Scientist: Let's start from the two sequences. The target, a DUF2188 domain-containing protein from Lysobacter: MRRVTFYAMQVGDHWEVACSQRGIEPQRHEDRARALAAAQEGAQGLWARERIATAVVVSEDDGGWHQAATYGDLLDF
The starting binder, a nanobody: QVQLQQSGGGLVQAGGSLRLSCAASGRTDSIFATGWFRQAPGKEREFVGGINADIDRPTYADSVRGRFTISRDDAKATVYLQMNSLKPEDTAVYYCATSGLEDFGPNIRAYSIWGQGTQVTVSS

Co-folded model of the target and the binder:
Amino acid sequence: MRRVTFYAMQVGDHWEVACSQRGIEPQRHEDRARALAAAQEGAQGLWARERIATAVVVSEDDGGWHQAATYGDLLDF
Amino acid sequence: QVQLQQSGGGLVQAGGSLRLSCAASGRTDSIFATGWFRQAPGKEREFVGGINADIDRPTYADSVRGRFTISRDDAKATVYLQMNSLKPEDTAVYYCATSGLEDFGPNIRAYSIWGQGTQVTVSS
């Protein structure tokens, strides 16, 4: 079982926030700071409301993806 | 808990194409990302590209961008590396690896489970 993950990622000249949950459409943002803030708000909100463990992952210039935040503990099953 | 089985390598002429496969078994729902790495004789293992389990936006090293394509087949728990316009400089042992962490990319330390390696040889 993995965290529900919110991705803040650069797409060309703009940024998007996407989610690992199905049925959620990516949302466009003007820059990294806005995308990251929206991803953090979504991840924190989902944990607060539903107690679903979440993460925020941010794309980097080197082609990697890095964890920026986590909310809630991930239970081993 | 996760096992990786690689296939698809071999010998090819420059300009040719090969497709590598990386089939996962076991607890495949724990896989966050799959990366491809390669190691030429006498060199360090280097990142080729990777793909996230959640979104279909592969990442590539500059040296292969535009020539290599990464895709996945979720029903088969398999990630593919399509290598086109191959050059002798692409000759290496290719490895797939998986991460169960919310990090992936060129950082080799993010990857905990590795395939056995597949030789790709590109003749001039």
């Amino acid at each position: 079982m993995r965290r529900v993950t919110f991705y803040a990622m650069q797409v060309g000249d703009h940024w998007e926030v996407a989610c690992s949950q199905r049925g959620i459409e990516p949302q466009r943002h003007e820059d990294r700071a806005r995308a990251l803030a929206a991803a953090q708000e979504g991840a924190q909100g989902l944990w607060a409301r539903e107690r679903i463990a979440t993460a925020v992952v941010v794309s980097e210039d080197d082609g990697g993806w890095h964890q920026a935040a986590t909310y809630g503990d991930l239970l081993d099953f | 808990q996760v096992q990786l089985q690689q296939s698809g390598g071999g010998l090819v002429q420059a300009g040719g194409s090969l497709r590598l496969s990386c089939a996962a078994s076991g607890r495949t729902d724990s896989i966050f990302a799959t990366g491809w790495f390669r190691q030429a004789p006498g060199k360090e293992r280097e990142f080729v590209g990777g793909i996230n389990a959640d979104i279909d936006r592969p990442t590539y090293a500059d040296s292969v961008r535009g020539r290599f394509t990464i895709s996945r087949d979720d029903a088969k728990a398999t990630v593919y590396l399509q290598m086109n316009s191959l050059k002798p400089e692409d000759t290496a042992v290719y490895y797939c690896a998986t991460s169960g962490l919310e990090d992936f990319g060129p950082n080799i330390r993010a990857y905990s489970i590795w395939g056995q390696g597949t030789q790709v040889t590109v003749s001039s």

Scientist: Residues are numbered sequentially along each chain as shown. Where does the binder sit?

Colleague: On a strand surface of the target centred on Tyr7, Met9 and Trp65, with Arg2 at one edge and Asp62 and Gly63 at another. In the starting model, the binder's Asp54 pairs with target Arg2, Ile55 and Asn52 lie on Tyr7, and Phe104 covers Trp65. Nothing here is measured: the structures come from a prediction model, and the effect of each substitution is inferred from that model's own score for the interface.

Scientist: Trial 1 combines glutamate 102 to leucine, aspartate 103 to serine and alanine 110 to serine. True or false: this variant is predicted to bind the target less tightly than the starting design does.

Colleague: False; tighter binding is predicted, and it becomes the current lead. Glu102 rests only on target Gln67, whereas Leu102 also reaches Ala55 and Val57 and adds a backbone hydrogen bond to Gln67. Ser103 stays against His66 but gives up Asp103's side-chain bond to the Gln67 backbone. Residue 110 has no steady target contact either way. Leucine probably suits the nonpolar Ala55 and Val57 better than an acid, though the three substitutions aren't separated.

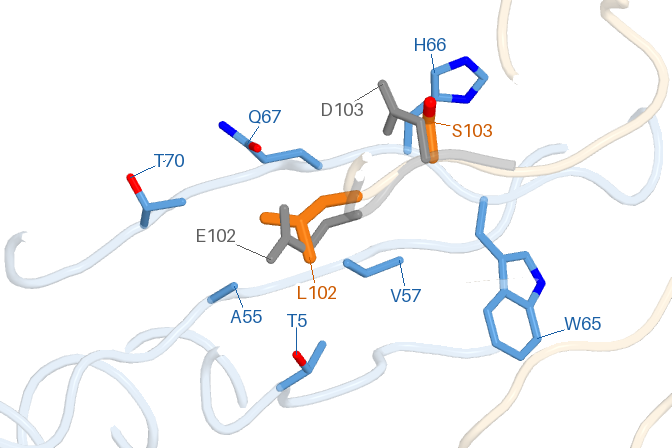
Glutamate 102 to leucine and aspartate 103 to serine, with target Thr5, Ala55, Val57, Trp65, His66, Gln67 and Thr70; old side chains are gray, new ones orange, target residues blue. Only one of the repeated predictions is pictured each time, with dashes for its possible hydrogen bonds; the text goes by what most predictions agree on, which may be fewer bonds.

Scientist: Trial 2 puts leucine 102 to aspartate together with phenylalanine 104 to leucine. Up, down or flat: predicted binding after the pair?

Colleague: Down, so the lead stays. Asp102 loses Leu102's contacts with Ala55, Val57 and Gln67, and Leu104 loses both the packing and the backbone bond that Phe104 has with Trp65. The binder shifts; its Phe32 now meets Trp65, but Ile55 leaves it. A charged aspartate is likely a poor match for the nonpolar patch, though the change at 104 may cost as much.

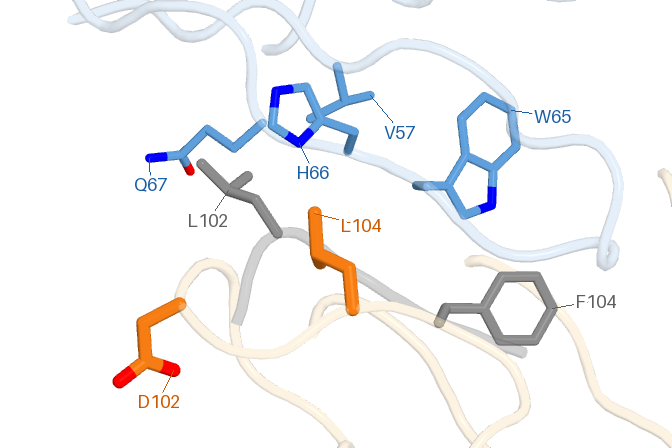
Leucine 102 to aspartate and phenylalanine 104 to leucine, the old binder laid onto the new pose, with target Val57, Trp65, His66 and Gln67.

Scientist: In trial 3, serine 30 becomes arginine and asparagine 52 becomes glutamine. Could you say whether that is a favourable change for predicted binding?

Colleague: No, unfavourable, and the lead is unchanged. Ser30 only grazes target Arg2; Arg30 reaches Asp76 and Phe77 and bonds to the Phe77 backbone. Asn52 hydrogen-bonds to Tyr7 and lies on Tyr7 and Trp65, while Gln52 keeps only the packing on Tyr7. Elsewhere Leu102 gains Arg3, but Asp54 loses its salt bridge with Arg2, and Ile55 loses Met9 and Trp65. Glutamine's extra length may fit less well at 52; the new arginine contacts don't appear to compensate.

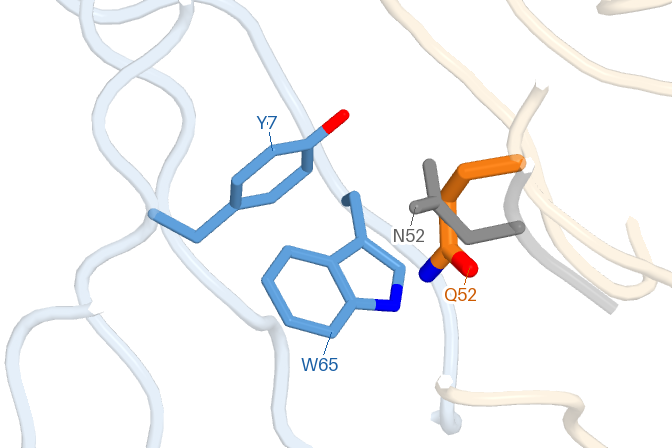
Asparagine 52 to glutamine, with target Tyr7 and Trp65.

Scientist: Trial 4 is asparagine 52 to lysine with threonine 59 to isoleucine. What is the effect on the binder's predicted affinity?

Colleague: Affinity decreases, by a large margin, and the lead holds. The model finds no reliable placement for the variant, so there are no new contacts to read. At stake are Asn52's hydrogen bond to Tyr7 and its packing on Tyr7 and Trp65, plus Thr59's contact with Gly63. A long, charged lysine is probably a poor stand-in for the compact asparagine, but isoleucine could share the blame.

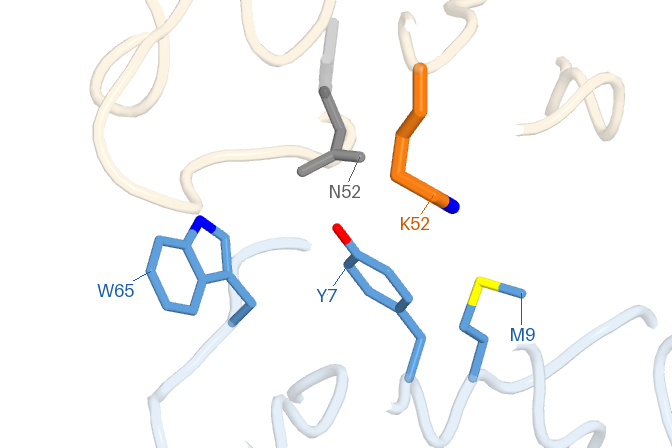
Asparagine 52 to lysine, with target Tyr7, Met9 and Trp65.

Scientist: Trial 5 has aspartate 54 to alanine and phenylalanine 104 to arginine. Does the pair undermine what the current lead is predicted to do well?

Colleague: Yes, it undermines it badly, and the lead remains. In the lead, Asp54 forms a salt bridge with Arg2, hydrogen-bonds to Tyr7 and touches Ser20, while Phe104 covers Trp65. The variant's placement is too uncertain to show what replaces them. Alanine has no charge to offer Arg2, which may explain part of the loss; the arginine's share is unknown.

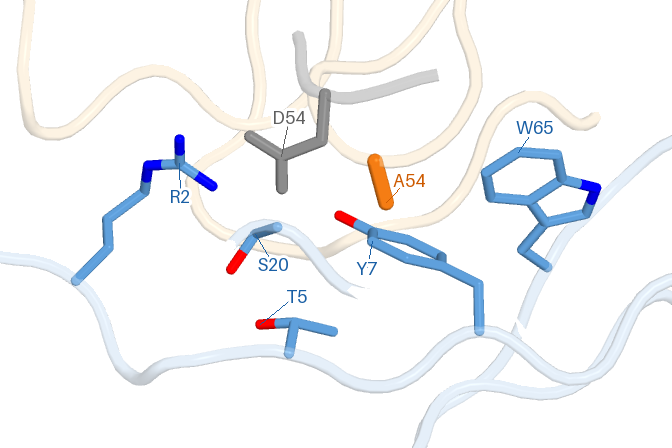
Aspartate 54 to alanine, the variant laid onto the earlier design's pose, with target Arg2, Thr5, Tyr7, Ser20 and Trp65.

Scientist: Trial 6 pairs phenylalanine 32 to serine with asparagine 52 to lysine. Would that make the binder better, as predicted?

Colleague: Probably not; it looks worse, and the lead stands. Phe32 lies on Tyr7 and Val57, whereas Ser32 just brushes Arg2. Lys52 still packs on Tyr7 but loses the hydrogen bond there and the contact with Trp65. Asp54's salt bridge with Arg2 goes too, as do Ile55's contacts with Met9 and Trp65. There are gains: Ile55 on Ala18, Thr59 on Trp65, and a Ser103 side-chain bond to the Gln67 backbone. Serine is likely too small to replace phenylalanine's surface.

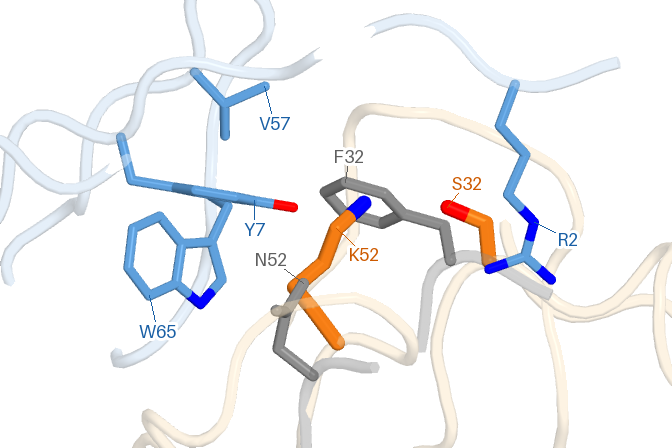
Asparagine 52 to lysine and phenylalanine 32 to serine, with target Arg2, Tyr7, Val57 and Trp65.

Scientist: Trial 7 makes two small changes, threonine 59 to serine and glycine 105 to alanine. True or false: this variant is predicted to bind less tightly than the current lead.

Colleague: True, it is predicted to bind far less tightly, and the lead is kept. Thr59 rests on target Gly63, and Gly105 only skims Gly64. The variant has no dependable pose, so the contacts can't explain so large a drop from such modest substitutions, or say which one matters.

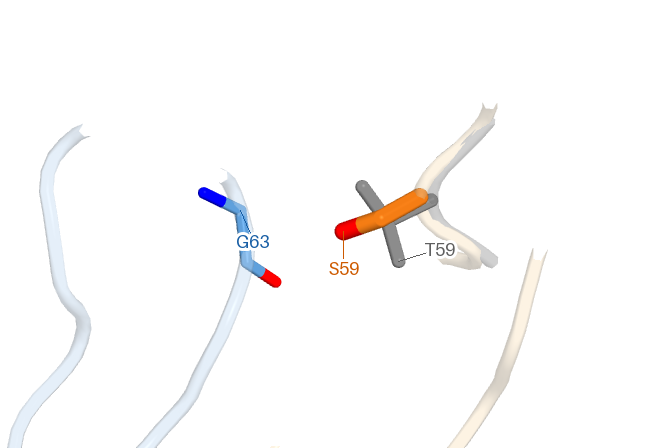
Threonine 59 to serine, the variant laid onto the earlier design's pose, with target Gly63.

Scientist: Trial 8 combines serine 30 to histidine and aspartate 54 to glycine. Is predicted binding up, down or flat?

Colleague: Down, and the lead is retained. His30 brushes Arg2 much as Ser30 does. Gly54 loses the salt bridge with Arg2 and the hydrogen bond to Tyr7, leaving slight touches on Tyr7, Cys19 and Ser20. Phe32 also comes away from Tyr7 and Val57, and Leu102 loses its backbone bond to Gln67. The likeliest reason is that glycine has no side chain to balance Arg2's charge.

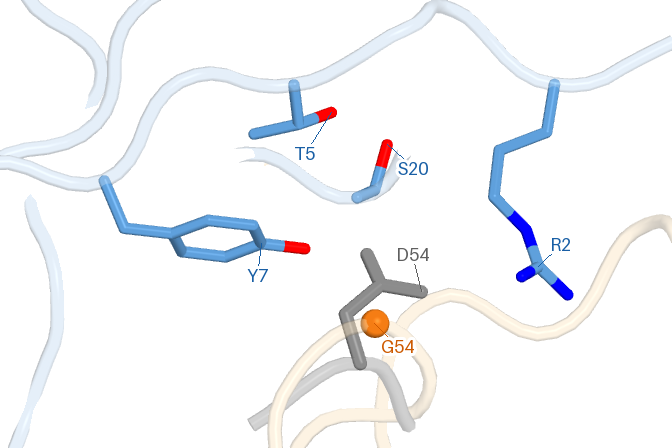
Aspartate 54 to glycine, with target Arg2, Thr5, Tyr7 and Ser20.

Scientist: Trial 9 brings phenylalanine 32 to tyrosine and aspartate 56 to glycine. Is this a favourable change for predicted binding?

Colleague: Yes, strongly favourable, and this variant is the new current lead. Phe32 sits on Tyr7 and Val57; Tyr32 packs on Arg2 instead. Residue 56 has no steady target contact before or after. Arg57 gains Trp65, and Ser103's side chain now bonds to the Gln67 backbone, while Asn52 loses its hydrogen bond to Tyr7 and Leu102 its backbone bond to Gln67. Tyrosine's polar hydroxyl may sit more comfortably near a charged arginine, but the glycine's part can't be ruled out.

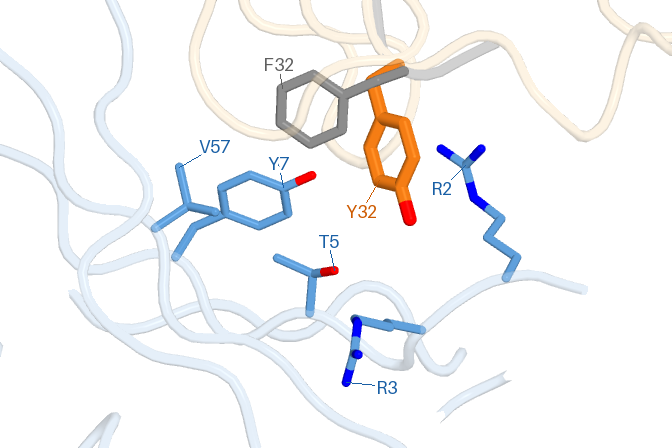
Phenylalanine 32 to tyrosine, with target Arg2, Arg3, Thr5, Tyr7 and Val57.

Scientist: Trial 10 is serine 103 to threonine with phenylalanine 104 to leucine. How does predicted affinity respond?

Colleague: Affinity decreases sharply; the lead stays put. Thr103 packs on His66 but loses Ser103's bond to the Gln67 backbone. Leu104 keeps the backbone bond with Trp65 but not the packing. Asn52 regains its hydrogen bond to Tyr7, yet Arg57 loses its bond to the Gln10 backbone and Leu102 its contact with Ala55. Leucine's lack of an aromatic ring to set against Trp65 is a plausible cause, not an isolated one.

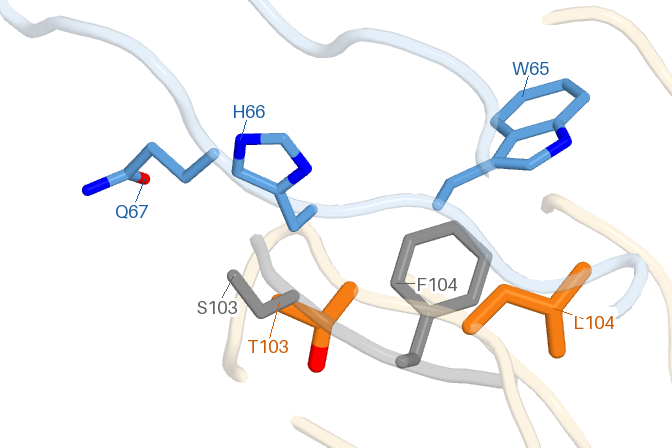
Serine 103 to threonine and phenylalanine 104 to leucine, with target Trp65, His66 and Gln67.

Scientist: Trial 11 changes three positions: tyrosine 32 to asparagine, aspartate 54 to serine and arginine 57 to threonine. Does it undermine the current lead's predicted strengths?

Colleague: Yes, severely, so the lead carries on. Tyr32 packs on Arg2, Asp54 pairs with Arg2 and bonds to Tyr7, and Arg57 lies on Met9 and Trp65 while bonding to the Gln10 backbone. No trustworthy pose shows what survives. Uncharged serine can't form Asp54's salt bridge, a likely contributor among three.

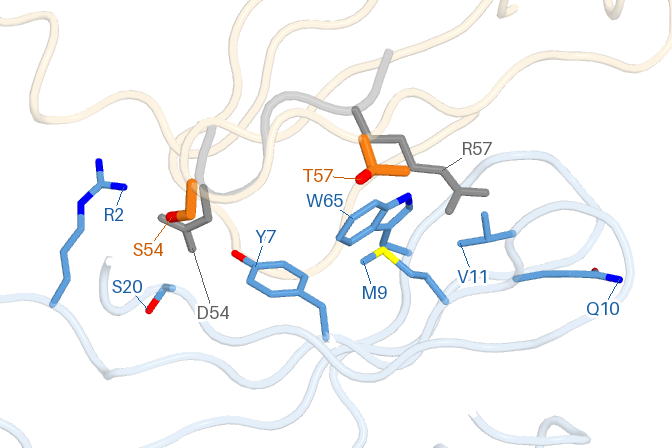
Aspartate 54 to serine and arginine 57 to threonine, with target Arg2, Tyr7, Met9, Gln10, Val11, Ser20 and Trp65.

Scientist: Trial 12 has tyrosine 32 to phenylalanine, alanine 53 to phenylalanine and leucine 102 to glutamine. Would these make the binder better, by prediction?

Colleague: Probably not; it looks much worse, and the lead is untouched. Tyr32 packs on Arg2, Ala53 merely grazes it, and Leu102 covers Ala55, Val57 and Gln67. The model can't place the variant with confidence. Polar glutamine probably suits Ala55 and Val57 less well than leucine, but the bulky residue at 53 or the change at 32 may matter as much.

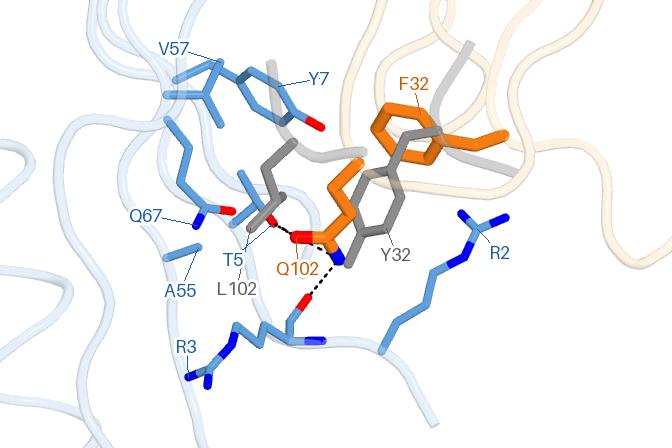
Leucine 102 to glutamine and tyrosine 32 to phenylalanine, with target Arg2, Arg3, Thr5, Tyr7, Ala55, Val57 and Gln67.

Scientist: Trial 13 rewrites a short stretch: phenylalanine 104 to glutamate, glycine 105 to asparagine and proline 106 to asparagine. True or false: it is predicted to bind less tightly than the current lead.

Colleague: True, much less tightly, and the lead survives. The binder adopts a different pose. Glu104 leaves Trp65 and only glances off Leu74 and Phe77; Asn105 has no steady contact; Asn106 trades Pro106's packing on Asp62 for a backbone bond to Gln67. A charged glutamate is likely a poor replacement for an aromatic ring on Trp65, though all three changes arrive together.

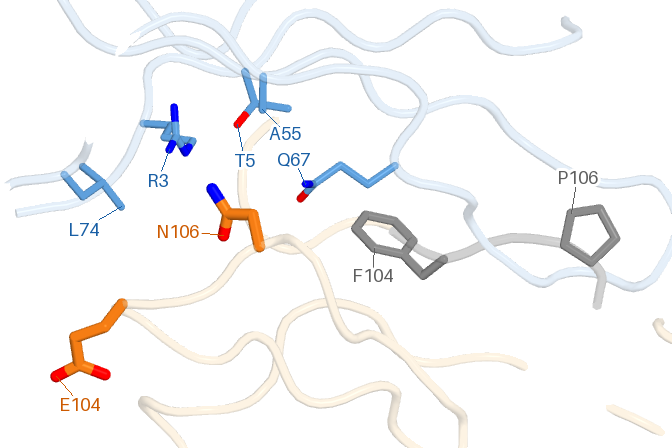
Proline 106 to asparagine and phenylalanine 104 to glutamate, the old binder laid onto the new pose, with target Arg3, Thr5, Ala55, Gln67 and Leu74.

Scientist: Trial 14 pairs phenylalanine 104 to glutamine with proline 106 to aspartate. Up, down or flat for predicted binding?

Colleague: Down, by a wide margin; the lead remains. Phe104 covers Trp65 and Pro106 rests on Asp62, and the variant has no reliable pose to show their replacements. An aspartate at 106 would bring a second negative charge towards Asp62, which may be repulsive, but losing the aromatic ring at 104 could count equally.

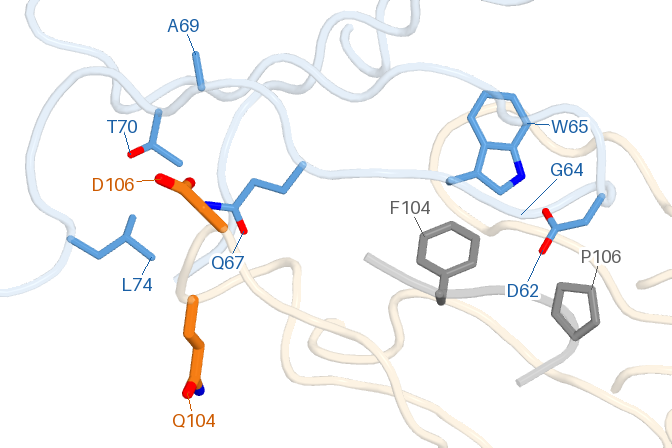
Proline 106 to aspartate and phenylalanine 104 to glutamine, the variant laid onto the earlier design's pose, with target Asp62, Gly64, Trp65, Gln67, Ala69, Thr70 and Leu74.

Scientist: Trial 15 combines isoleucine 31 to asparagine, tyrosine 32 to proline and proline 106 to histidine. Is that favourable for predicted binding?

Colleague: No, highly unfavourable, and the lead is still the lead. Asn31 loses Ile31's backbone bond to Arg2, Pro32 still packs on Arg2, and His106 moves from Asp62 to Gly63. As the pose shifts, Arg57 gains a salt bridge with Glu16 but gives up Met9, Trp65 and the Gln10 backbone. Proline's lack of an aromatic ring may contribute; the trial can't single it out.

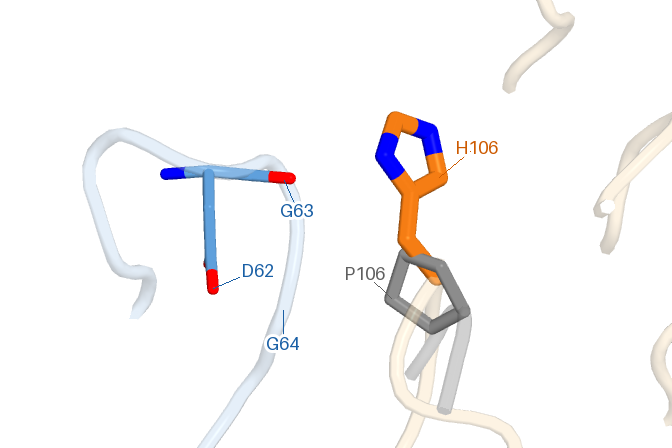
Proline 106 to histidine, with target Asp62, Gly63 and Gly64.

Scientist: Trial 16 is alanine 53 to leucine with glycine 100 to asparagine. What happens to predicted affinity?

Colleague: Affinity increases, and this variant takes over as the current lead. The contacts don't say why: Ala53 barely meets Arg2, Leu53 has no steady target contact, and residue 100 has none before or after. Any benefit may be indirect, and the two substitutions can't be told apart.

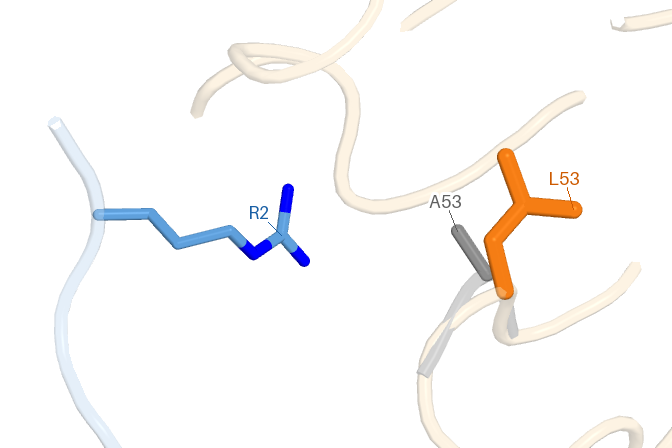
Alanine 53 to leucine, with target Arg2.

Scientist: Which design ends up best overall?

Colleague: The one from trial 16, predicted to be far better than the start. It carries leucine 102, serine 103, serine 110, tyrosine 32, glycine 56, leucine 53 and asparagine 100. Its sequence: QVQLQQSGGGLVQAGGSLRLSCAASGRTDSIYATGWFRQAPGKEREFVGGINLDIGRPTYADSVRGRFTISRDDAKATVYLQMNSLKPEDTAVYYCATSNLLSFGPNIRSYSIWGQGTQVTVSS

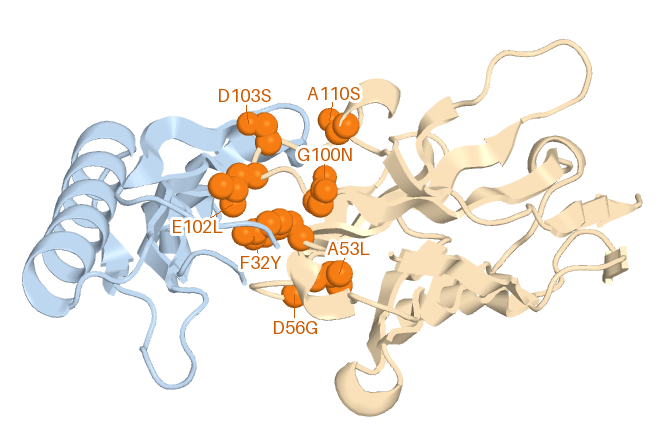
The whole final complex, target pale blue and binder pale orange, with side chains that differ from the start as orange spheres.

Scientist: So what does this target want from a binder?

Colleague: The predictions favour an acid at 54 to meet Arg2; alanine, glycine and serine there all come out worse. They favour an aromatic ring at 104 over Trp65, where leucine, arginine, glutamate and glutamine all fail to help. At 102, leucine suits Ala55 and Val57 better than acids or glutamine seem to. At 52, compact asparagine on Tyr7 and Trp65 outranks glutamine and lysine, though its hydrogen bond to Tyr7 looks dispensable, since the trial 9 lead improves without it.

Scientist: And the remaining positions?

Colleague: Tyrosine is the best-supported choice at 32, near Arg2; serine, asparagine and proline all appear in weaker variants. Keep threonine at 59, which bonds to the Gly63 backbone in the final model, and proline at 106 beside Asp62. Arginine 57 and serine 103 also look worth keeping, on the evidence of one trial each. Isoleucine 55 spans Tyr7, Met9 and Trp65 but is never varied. Avoid removing the charge at 54, the ring at 104 or the nonpolar side chain at 102. Nearly all of this comes from combined substitutions, so each lesson is a lean, not a proof, and whether any of these designs really binds is unknown.